An arginine sits midway along the loop that forms much of this binding site on a bacterial Tail Collar domain protein. Its side chain offers a partner both a positive charge to pair with and a long stem to lie against.

Target sequence: MDCPILGMIKLFPFSYIPYGWAACNGSIINIQSNAALYSLLGTQFGGNGSTTFGLPDLRGAELDSNTVYCIAIQGIYPQRQ

The starting binder is an antibody Fv: VH: EVQLVESGPGLVQPSQSLSITCTVSGFSGTSVLDHWVRQSPGKGLEWLGVINWEGLIRYNAAFISRLSITKDNSKSQVFFKMNSLQPNDTAVYYCDRTGLLPRYESYWGQGTLVTVSA VL: DVLMTQSPLSLPVSLGDQASISCRSSQTLQDSDGLNFLEWYLQKPGQSPKLLIYKASNREYGVPDRFSGSGSGTDFTLKISRVEAEDLGVYYCFQSHRRNYTFGGGTKLEIK

Co-folded model of the target and the binder:
């Protein structure tokens, strides 16, 4: 029942991508449908900063072919102090 | 400043075990790969194994029967143990941390010389 | 094991010259997504290796832009556009696509 924090990264012990998550594979995704995540990540992982931005790329760090690093694309917005 | 320090015995008798502790300071983050590498005049640089934050490991197949890599994330330490040392295991042993986020950055310890005497 | 062959073994240069170092692998270092798991390191005398380039063409943070990496599959090149004194040392390529991960034998960049 726990909601993830938006933008948190987790290594899953299976090879499929859960609903509400994306693989950390450097994908370029739309700002319009991911505006909250964009406010956290900006363009540090790529994208044009107008319509697109990039996700982190953690491919190669899994060390087991049946695992995958994912980033939460839906979740609770992290609060600043 | 990120620092890695290898702490090991220096001199090892043949057939005995080698234990090295890599202590990491000044680093924050959990998207990491911790490698062990050794360097000798006869063999150059040799990769020995890697462990990620979650504890998944890959070993060099030539060493898998006598090598164990473990860690304690709460102490920021990575442990290297190799059994049955022989004189040709004499080398400088390094730990290396590759941090993947926010930027891809690699940090190496200064290395520790391990000599296996007759 | 993937054999990593570097050439030349020794590369004498004058300061300000361009330098080019080759690394060839016995098997492809490119995965199904097109990523090349090839790194370049510089080891100066008495020091640990230092990362310069990761995934064939990306500079590590703080590495000067006179260093560039290129290539894919089995054939990779490191170029230094204007060699400076701080660039002297031994350059290694390293592959992390196939276990056992392997280093090349090194290329020594030195003054003529």
């Amino acid at each position: 029942m726990d909601c993830p924090i938006l933008g948190m990264i987790k290594l899953f012990p299976f090879s499929y991508i859960p609903y509400g998550w994306a693989a950390c594979n450097g994908s370029i995704i739309n700002i319009q449908s991911n505006a909250a995540l964009y406010s956290l990540l900006g363009t540090q992982f790529g994208g044009n900063g107008s319509t697109t931005f990039g996700l982190p790329d953690l491919r190669g760090a899994e060390l087991d072919s049946n695992t995958v690093y994912c980033i939460a694309i839906q979740g609770i917005y992290p609060q600043r102090q | 400043e990120v620092q890695l320090v290898e702490s090991g015995p220096g001199l090892v008798q043949p057939s005995q075990s080698l234990s090295i502790t890599c202590t990491v300071s000044g680093f924050s983050g959990t998207s990491v790969l911790d490698h062990w590498v050794r360097q000798s005049p006869g063999k150059g640089l040799e990769w020995l194994g890697v462990i990620n934050w979650e504890g998944l490991i890959r070993y060099n197949a030539a060493f898998i029967s006598r090598l164990s890599i473990t860690k304690d994330n709460s102490k920021s330490q990575v442990f290297f143990k190799m059994n049955s040392l022989q004189p040709n295991d004499t080398a400088v042993y390094y730990c290396d941390r590759t941090g993947l986020l926010p930027r891809y950055e690699s940090y190496w310890g200064q290395g520790t010389l391990v000599t296996v005497s007759a | 094991d993937v054999l990593m062959t570097q050439s030349p073994l020794s590369l004498p240069v004058s300061l300000g010259d361009q330098a080019s170092i080759s690394c060839r692998s016995s098997q492809t270092l490119q995965d199904s997504d097109g990523l090349n798991f090839l790194e370049w390191y510089l080891q100066k005398p008495g020091q640990s290796p230092k990362l310069l380039i990761y995934k064939a063409s990306n500079r590590e943070y703080g590495v000067p832009d006179r260093f560039s990496g290129s290539g894919s599959g089995t054939d990779f090149t490191l170029k230094i556009s204007r060699v400076e004194a701080e660039d002297l040392g031994v350059y290694y390529c390293f592959q992390s696509h196939r276990r056992n991960y392997t280093f090349g034998g090194g290329t020594k960049l030195e003054i003529k």

HC and LC mark the binder's heavy and light chains, each numbered sequentially. All structures and effects on binding come from a predictive model, and none is measured.

At the outset, target Arg59 lies against LC Leu35 and Phe37 and forms a salt bridge with LC Asp33, while target Asp57 pairs with LC Lys55. HC Leu100 and Leu101 meet target Leu58, and HC Leu33, Val50, Asn52 and Arg58 gather around target Leu63. Each variant is made from, and compared with, the best design so far, called the template.

## Variant 1: HC R58S and P102R

Predicted affinity after HC R58S and P102R is reduced. The short serine gives up HC Arg58's contact with target Leu63, while the new arginine, like the proline, only grazes target Gln44 and Phe45. HC Leu100 and Leu101 also leave target Leu58, and new contacts nearby apparently fail to compensate.

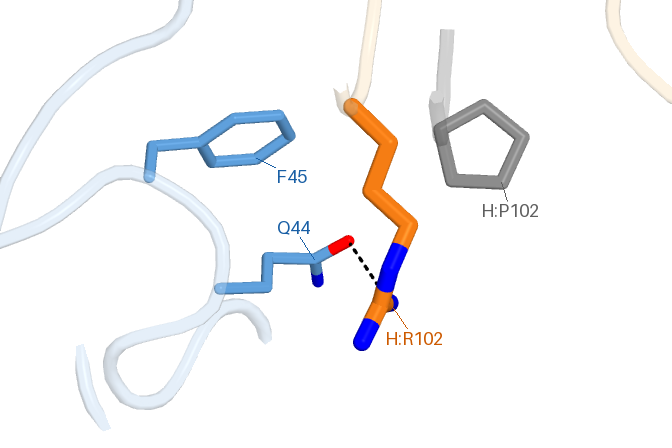
HC P102R beside target Gln44 and Phe45, with the old side chain gray, the new one orange and target residues blue. These views use one predicted model apiece and draw its polar contacts as dashes; the description keeps to bonds found in a majority of the models.

## Variant 2: HC L33S and LC D33N

In the model, HC L33S with LC D33N appears to compromise binding severely. No reliable bound structure emerges. Serine may be too small to replace leucine against target Ala61 and Leu63, and neutral asparagine cannot keep the salt bridge to target Arg59.

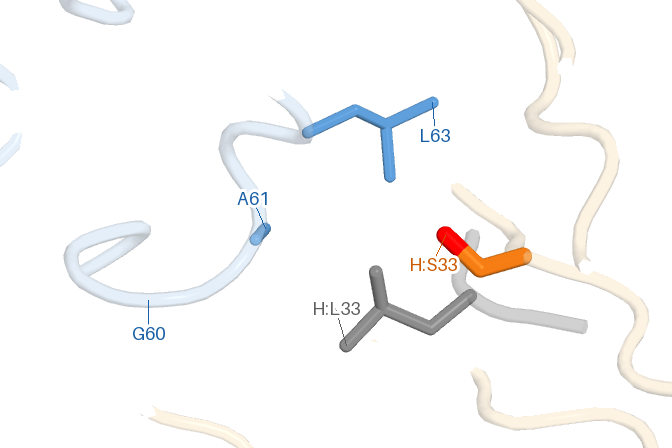
HC L33S with target Gly60, Ala61 and Leu63.

## Variant 3: HC E54F

Following HC E54F, computed affinity decreases relative to the template. Phenylalanine still rests against target Leu11 and Tyr69, but loses glutamate's hydrogen bond to the tyrosine. That bond seems worth more here than added hydrophobic surface.

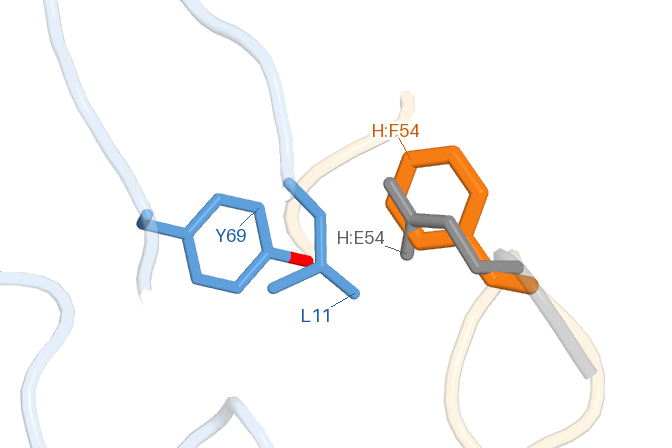
HC E54F with target Leu11 and Tyr69.

## Variant 4: HC N52E and LC D33E

Modelled affinity after HC N52E and LC D33E turns out lower. The LC glutamate keeps the salt bridge to target Arg59. The HC glutamate touches target Leu11 but forfeits asparagine's hydrogen bonds to the backbone of target Ala61 and Glu62, perhaps because a carboxylate cannot donate them as an amide can. HC Glu54 also loses its bond to target Tyr69, although HC Arg58 gains a salt bridge to target Asp64.

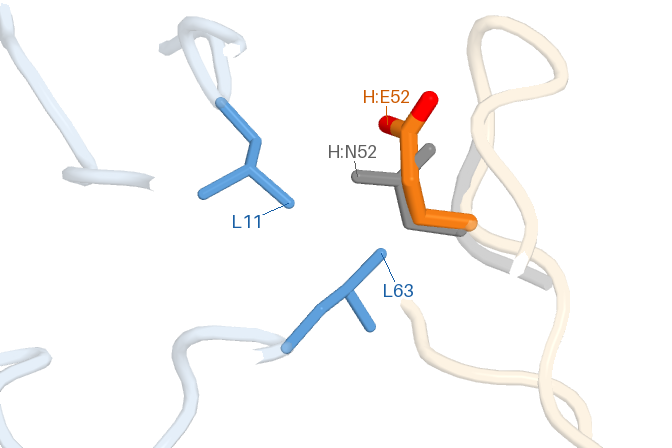
HC N52E with target Leu11 and Leu63, the old binder laid onto the new pose.

## Variant 5: HC N52L and L101F

The HC N52L and L101F variant is expected to bind far more weakly than the template. Its placement on the target is uncertain. Leucine cannot reproduce asparagine's hydrogen bonds, and phenylalanine may crowd the spot where HC Leu101 meets target Phe45, Pro56 and Leu58.

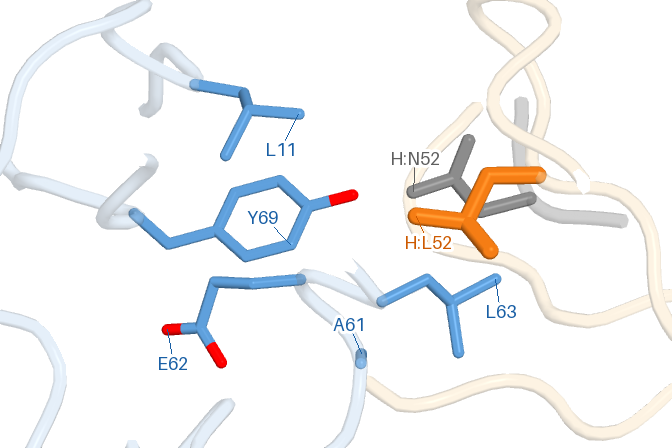
HC N52L laid onto the earlier design's pose, with target Leu11, Ala61, Glu62, Leu63 and Tyr69.

## Variant 6: HC L33W and L56P

After HC L33W and L56P, predicted affinity is sharply reduced. The model settles on no convincing complex. Tryptophan may be too bulky for leucine's place against target Ala61 and Leu63, or proline, at a position with only glancing contacts, may distort its loop.

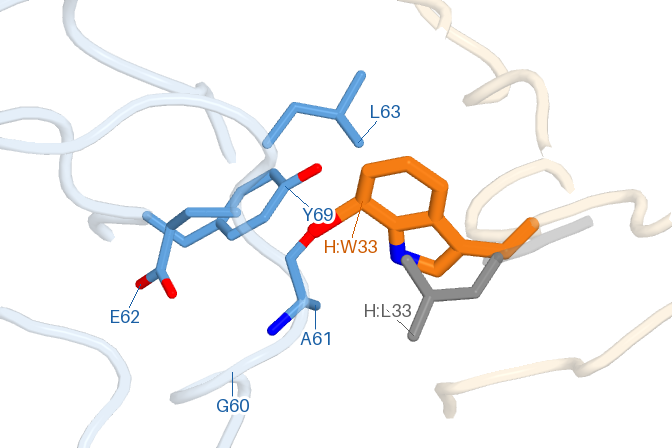
HC L33W with target Gly60, Ala61, Glu62, Leu63 and Tyr69.

## Variant 7: LC L29V and R98Q

By prediction, LC L29V with R98Q appears to boost binding. Neither position holds a steady contact with the target before or after, so the contacts do not explain the gain. Both replacements enter the template.

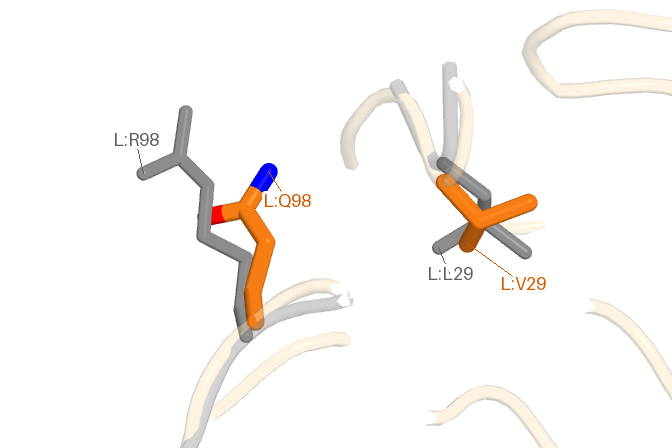
LC L29V and R98Q, with no target residue close enough to draw.

## Variant 8: HC I57L and P102V

Against the new template, computed affinity decreases following HC I57L and P102V. Old and new side chains alike only brush the target, at Leu63 for the first replacement and at Gln44 and Phe45 for the second. These contacts leave the loss unexplained.

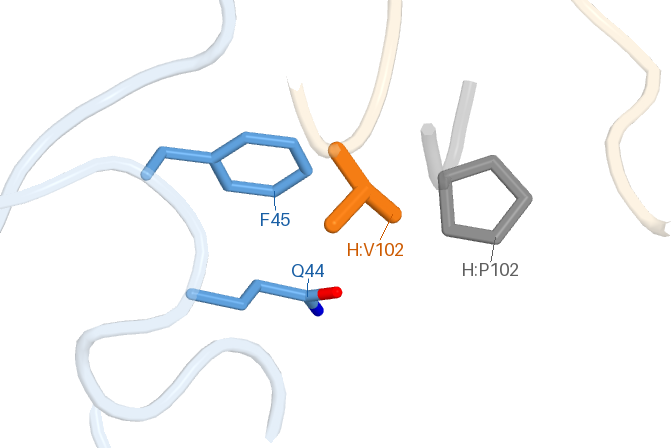
HC P102V with target Gln44 and Phe45.

## Variant 9: HC P102G and LC L35V

With HC P102G and LC L35V, modelled affinity turns out much lower. The shorter valine scarcely reaches target Arg59, on which leucine rests. Glycine gives up only a faint touch on target Gln44, but may loosen the third HC binding loop.

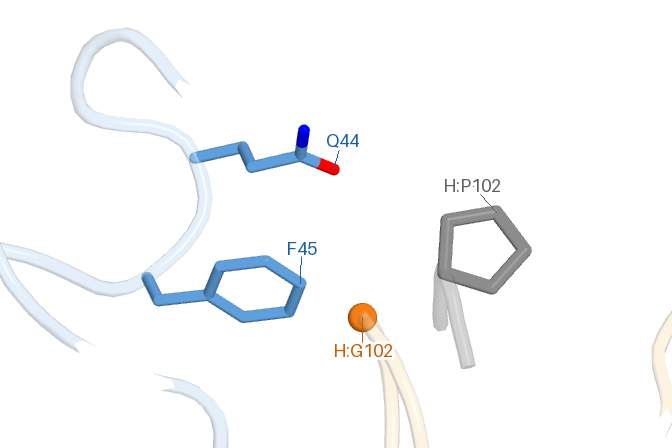
HC P102G with target Gln44 and Phe45.

## Variant 10: HC S31Y

The HC S31Y variant is predicted to bind more strongly than the template. Serine hardly reaches target Leu58, whereas tyrosine lies against both Leu58 and Ile9. The ring probably covers hydrophobic surface that the small side chain leaves open. This replacement joins the template.

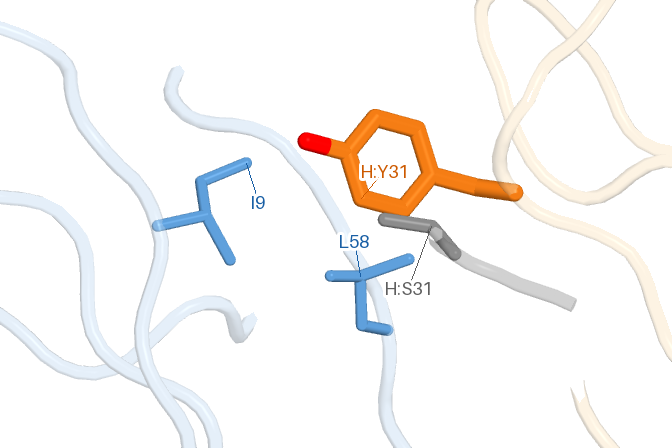
HC S31Y with target Ile9 and Leu58.

## Variant 11: LC L35D

Expected affinity after LC L35D is reduced. Aspartate trades leucine's packing on target Arg59 for a salt bridge, but sits close to the like charge of target Asp57. LC Phe37 also loses contact with target Gly60. Repulsion and lost packing plausibly outweigh the new ion pair.

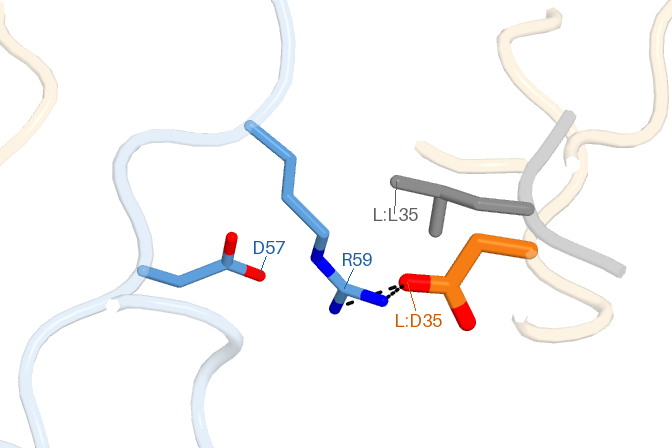
LC L35D with target Asp57 and Arg59.

## Variant 12: HC L56A and LC D33K

In the model, HC L56A with LC D33K appears roughly neutral. Alanine keeps the contact that leucine now makes with target Leu63, and HC Pro102 settles against target Phe45. LC Asp33 has no steady target contact in this template, nor does the lysine, which may be why reversing the charge is tolerated. Neither replacement is kept.

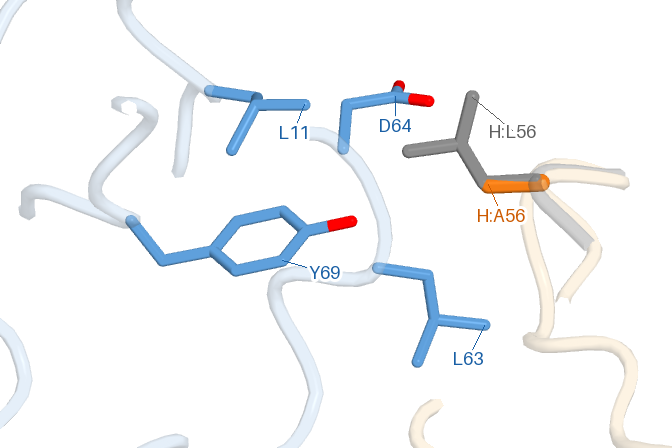
HC L56A with target Leu11, Leu63, Asp64 and Tyr69.

## Variant 13: HC P102G

Following HC P102G alone, computed affinity decreases. Both residues merely skim target Gln44 and Phe45, but neighbouring HC Leu101 loses its hold on target Leu58. Proline restricts the backbone while glycine frees it, suggesting that this position serves mainly to shape the loop.

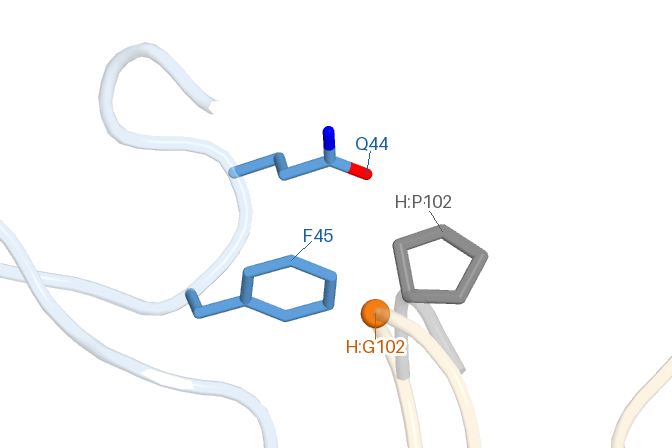
HC P102G beside target Gln44 and Phe45.

## Variant 14: HC P102I and LC F37T

Predicted affinity after HC P102I and LC F37T turns out lower. Isoleucine stays as marginal to the interface as proline, and threonine loses the aromatic ring's contacts with target Arg59 and Gly60. A restored salt bridge from LC Asp33 to target Arg59 seems insufficient to compensate.

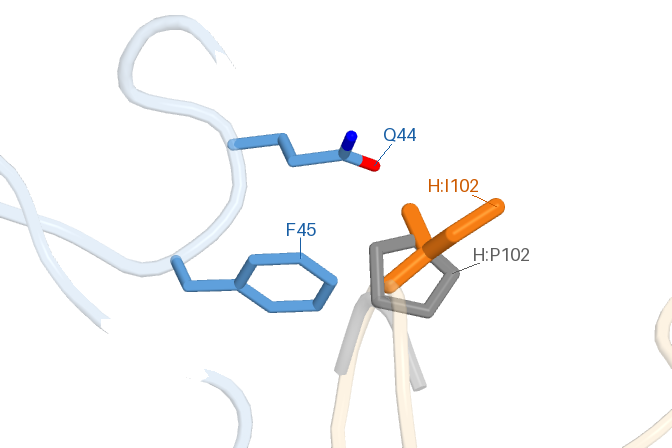
HC P102I with target Gln44 and Phe45.

## Variant 15: HC P102L and LC L35V

The HC P102L and LC L35V variant is expected to bind more weakly than the template. Yet the new leucine gains packing on target Gln44, valine maintains contact with target Arg59, and LC Asp33 regains its salt bridge. The contacts do not account for the decline, though losing proline's rigidity might.

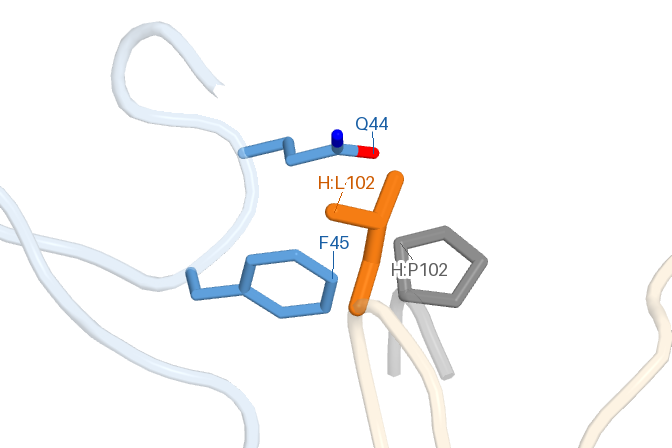
HC P102L with target Gln44 and Phe45.

## Variant 16: HC L100G and LC F37V

After HC L100G and LC F37V, modelled affinity is greatly reduced. Glycine abandons target Leu58, and valine loses target Arg59 and Gly60. HC Pro102 engages target Gln44 and Phe45 more closely, but that probably cannot offset stripping hydrophobic cover from the middle of the site.

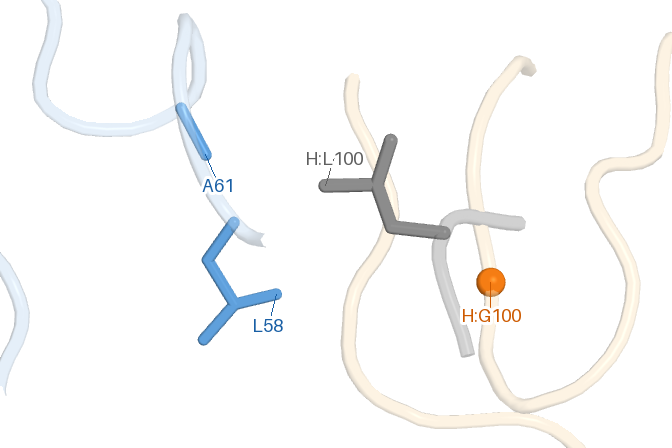
HC L100G with target Leu58 and Ala61.

## Variant 17: HC T30D and Y31I

By prediction, HC T30D with Y31I appears to compromise binding. HC position 30 has no steady target contact in either form. Isoleucine loses tyrosine's contact with target Ile9 and only grazes Leu58, suggesting that reach matters as well as hydrophobicity, though the added charge may also contribute.

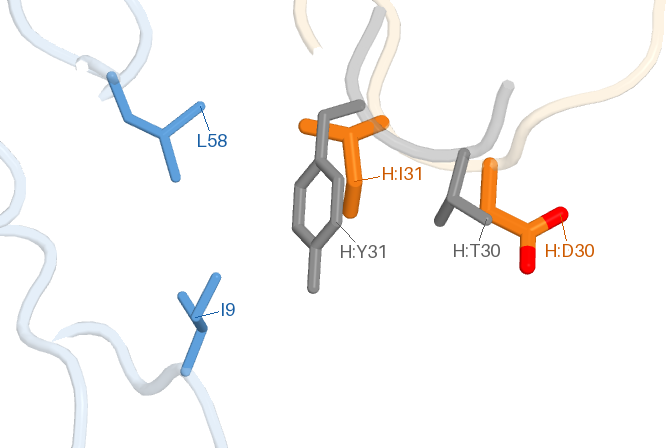
HC Y31I and T30D with target Ile9 and Leu58.

## Variant 18: HC L101I and LC L35W

Following HC L101I and LC L35W, computed affinity decreases relative to the template. Isoleucine still meets target Phe45, Pro56 and Leu58, and tryptophan still lies on target Arg59, but LC Phe37 slips off target Gly60. Altered branching or added bulk may spoil the fit even when the partners stay the same.

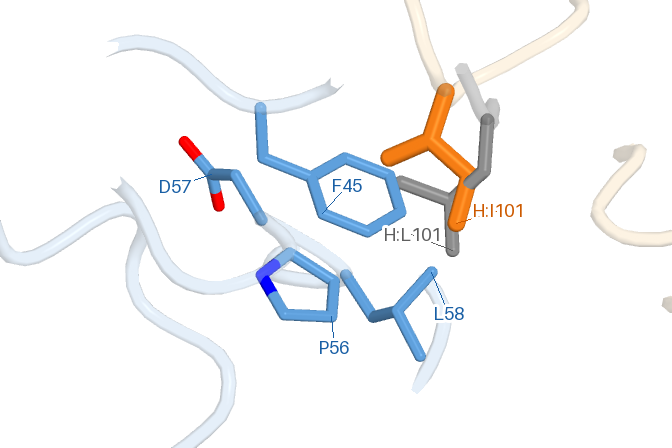
HC L101I with target Phe45, Pro56, Asp57 and Leu58.

## What the predictions favor

The best design is variant 10, carrying HC S31Y, LC L29V and LC R98Q. Its interface is modelled with confidence, and its predicted binding is far better than that of the starting design.

Final sequence: VH: EVQLVESGPGLVQPSQSLSITCTVSGFSGTYVLDHWVRQSPGKGLEWLGVINWEGLIRYNAAFISRLSITKDNSKSQVFFKMNSLQPNDTAVYYCDRTGLLPRYESYWGQGTLVTVSA VL: DVLMTQSPLSLPVSLGDQASISCRSSQTVQDSDGLNFLEWYLQKPGQSPKLLIYKASNREYGVPDRFSGSGSGTDFTLKISRVEAEDLGVYYCFQSHQRNYTFGGGTKLEIK

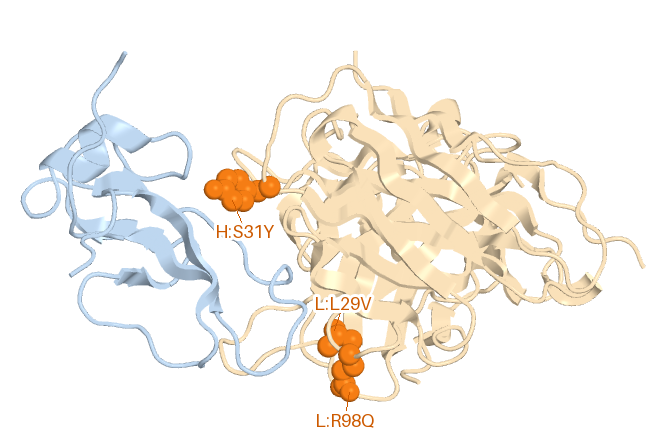
The final complex, with the target pale blue, the binder pale orange and side chains that differ from the start as orange spheres.

The predictions favor hydrophobic cover around target Leu58: an aromatic HC Tyr31 that also reaches target Ile9, and leucines at HC 100 and 101, probably positioned by HC Pro102. At target Arg59 they favor packing by LC Leu35 and Phe37, with LC Lys55 answering the charge of target Asp57. A salt bridge to the arginine itself appears dispensable.

Farther along the site, they favor polar side chains at HC Asn52 and Glu54. Both hydrogen-bond to target Tyr69 in the final design, and the asparagine also bonds to the backbone of target Ala61. HC Leu33 rests on that alanine, while HC Arg58 lies against target Leu63 and bonds to its backbone.

Single replacements argue against an acid at LC 35, phenylalanine at HC 54 and glycine at HC 102. Paired replacements, which cannot assign individual blame, also caution against shrinking HC Leu100 or LC Phe37, resizing HC Leu33, giving up the amide of HC Asn52, or trading HC Pro102 for a larger side chain.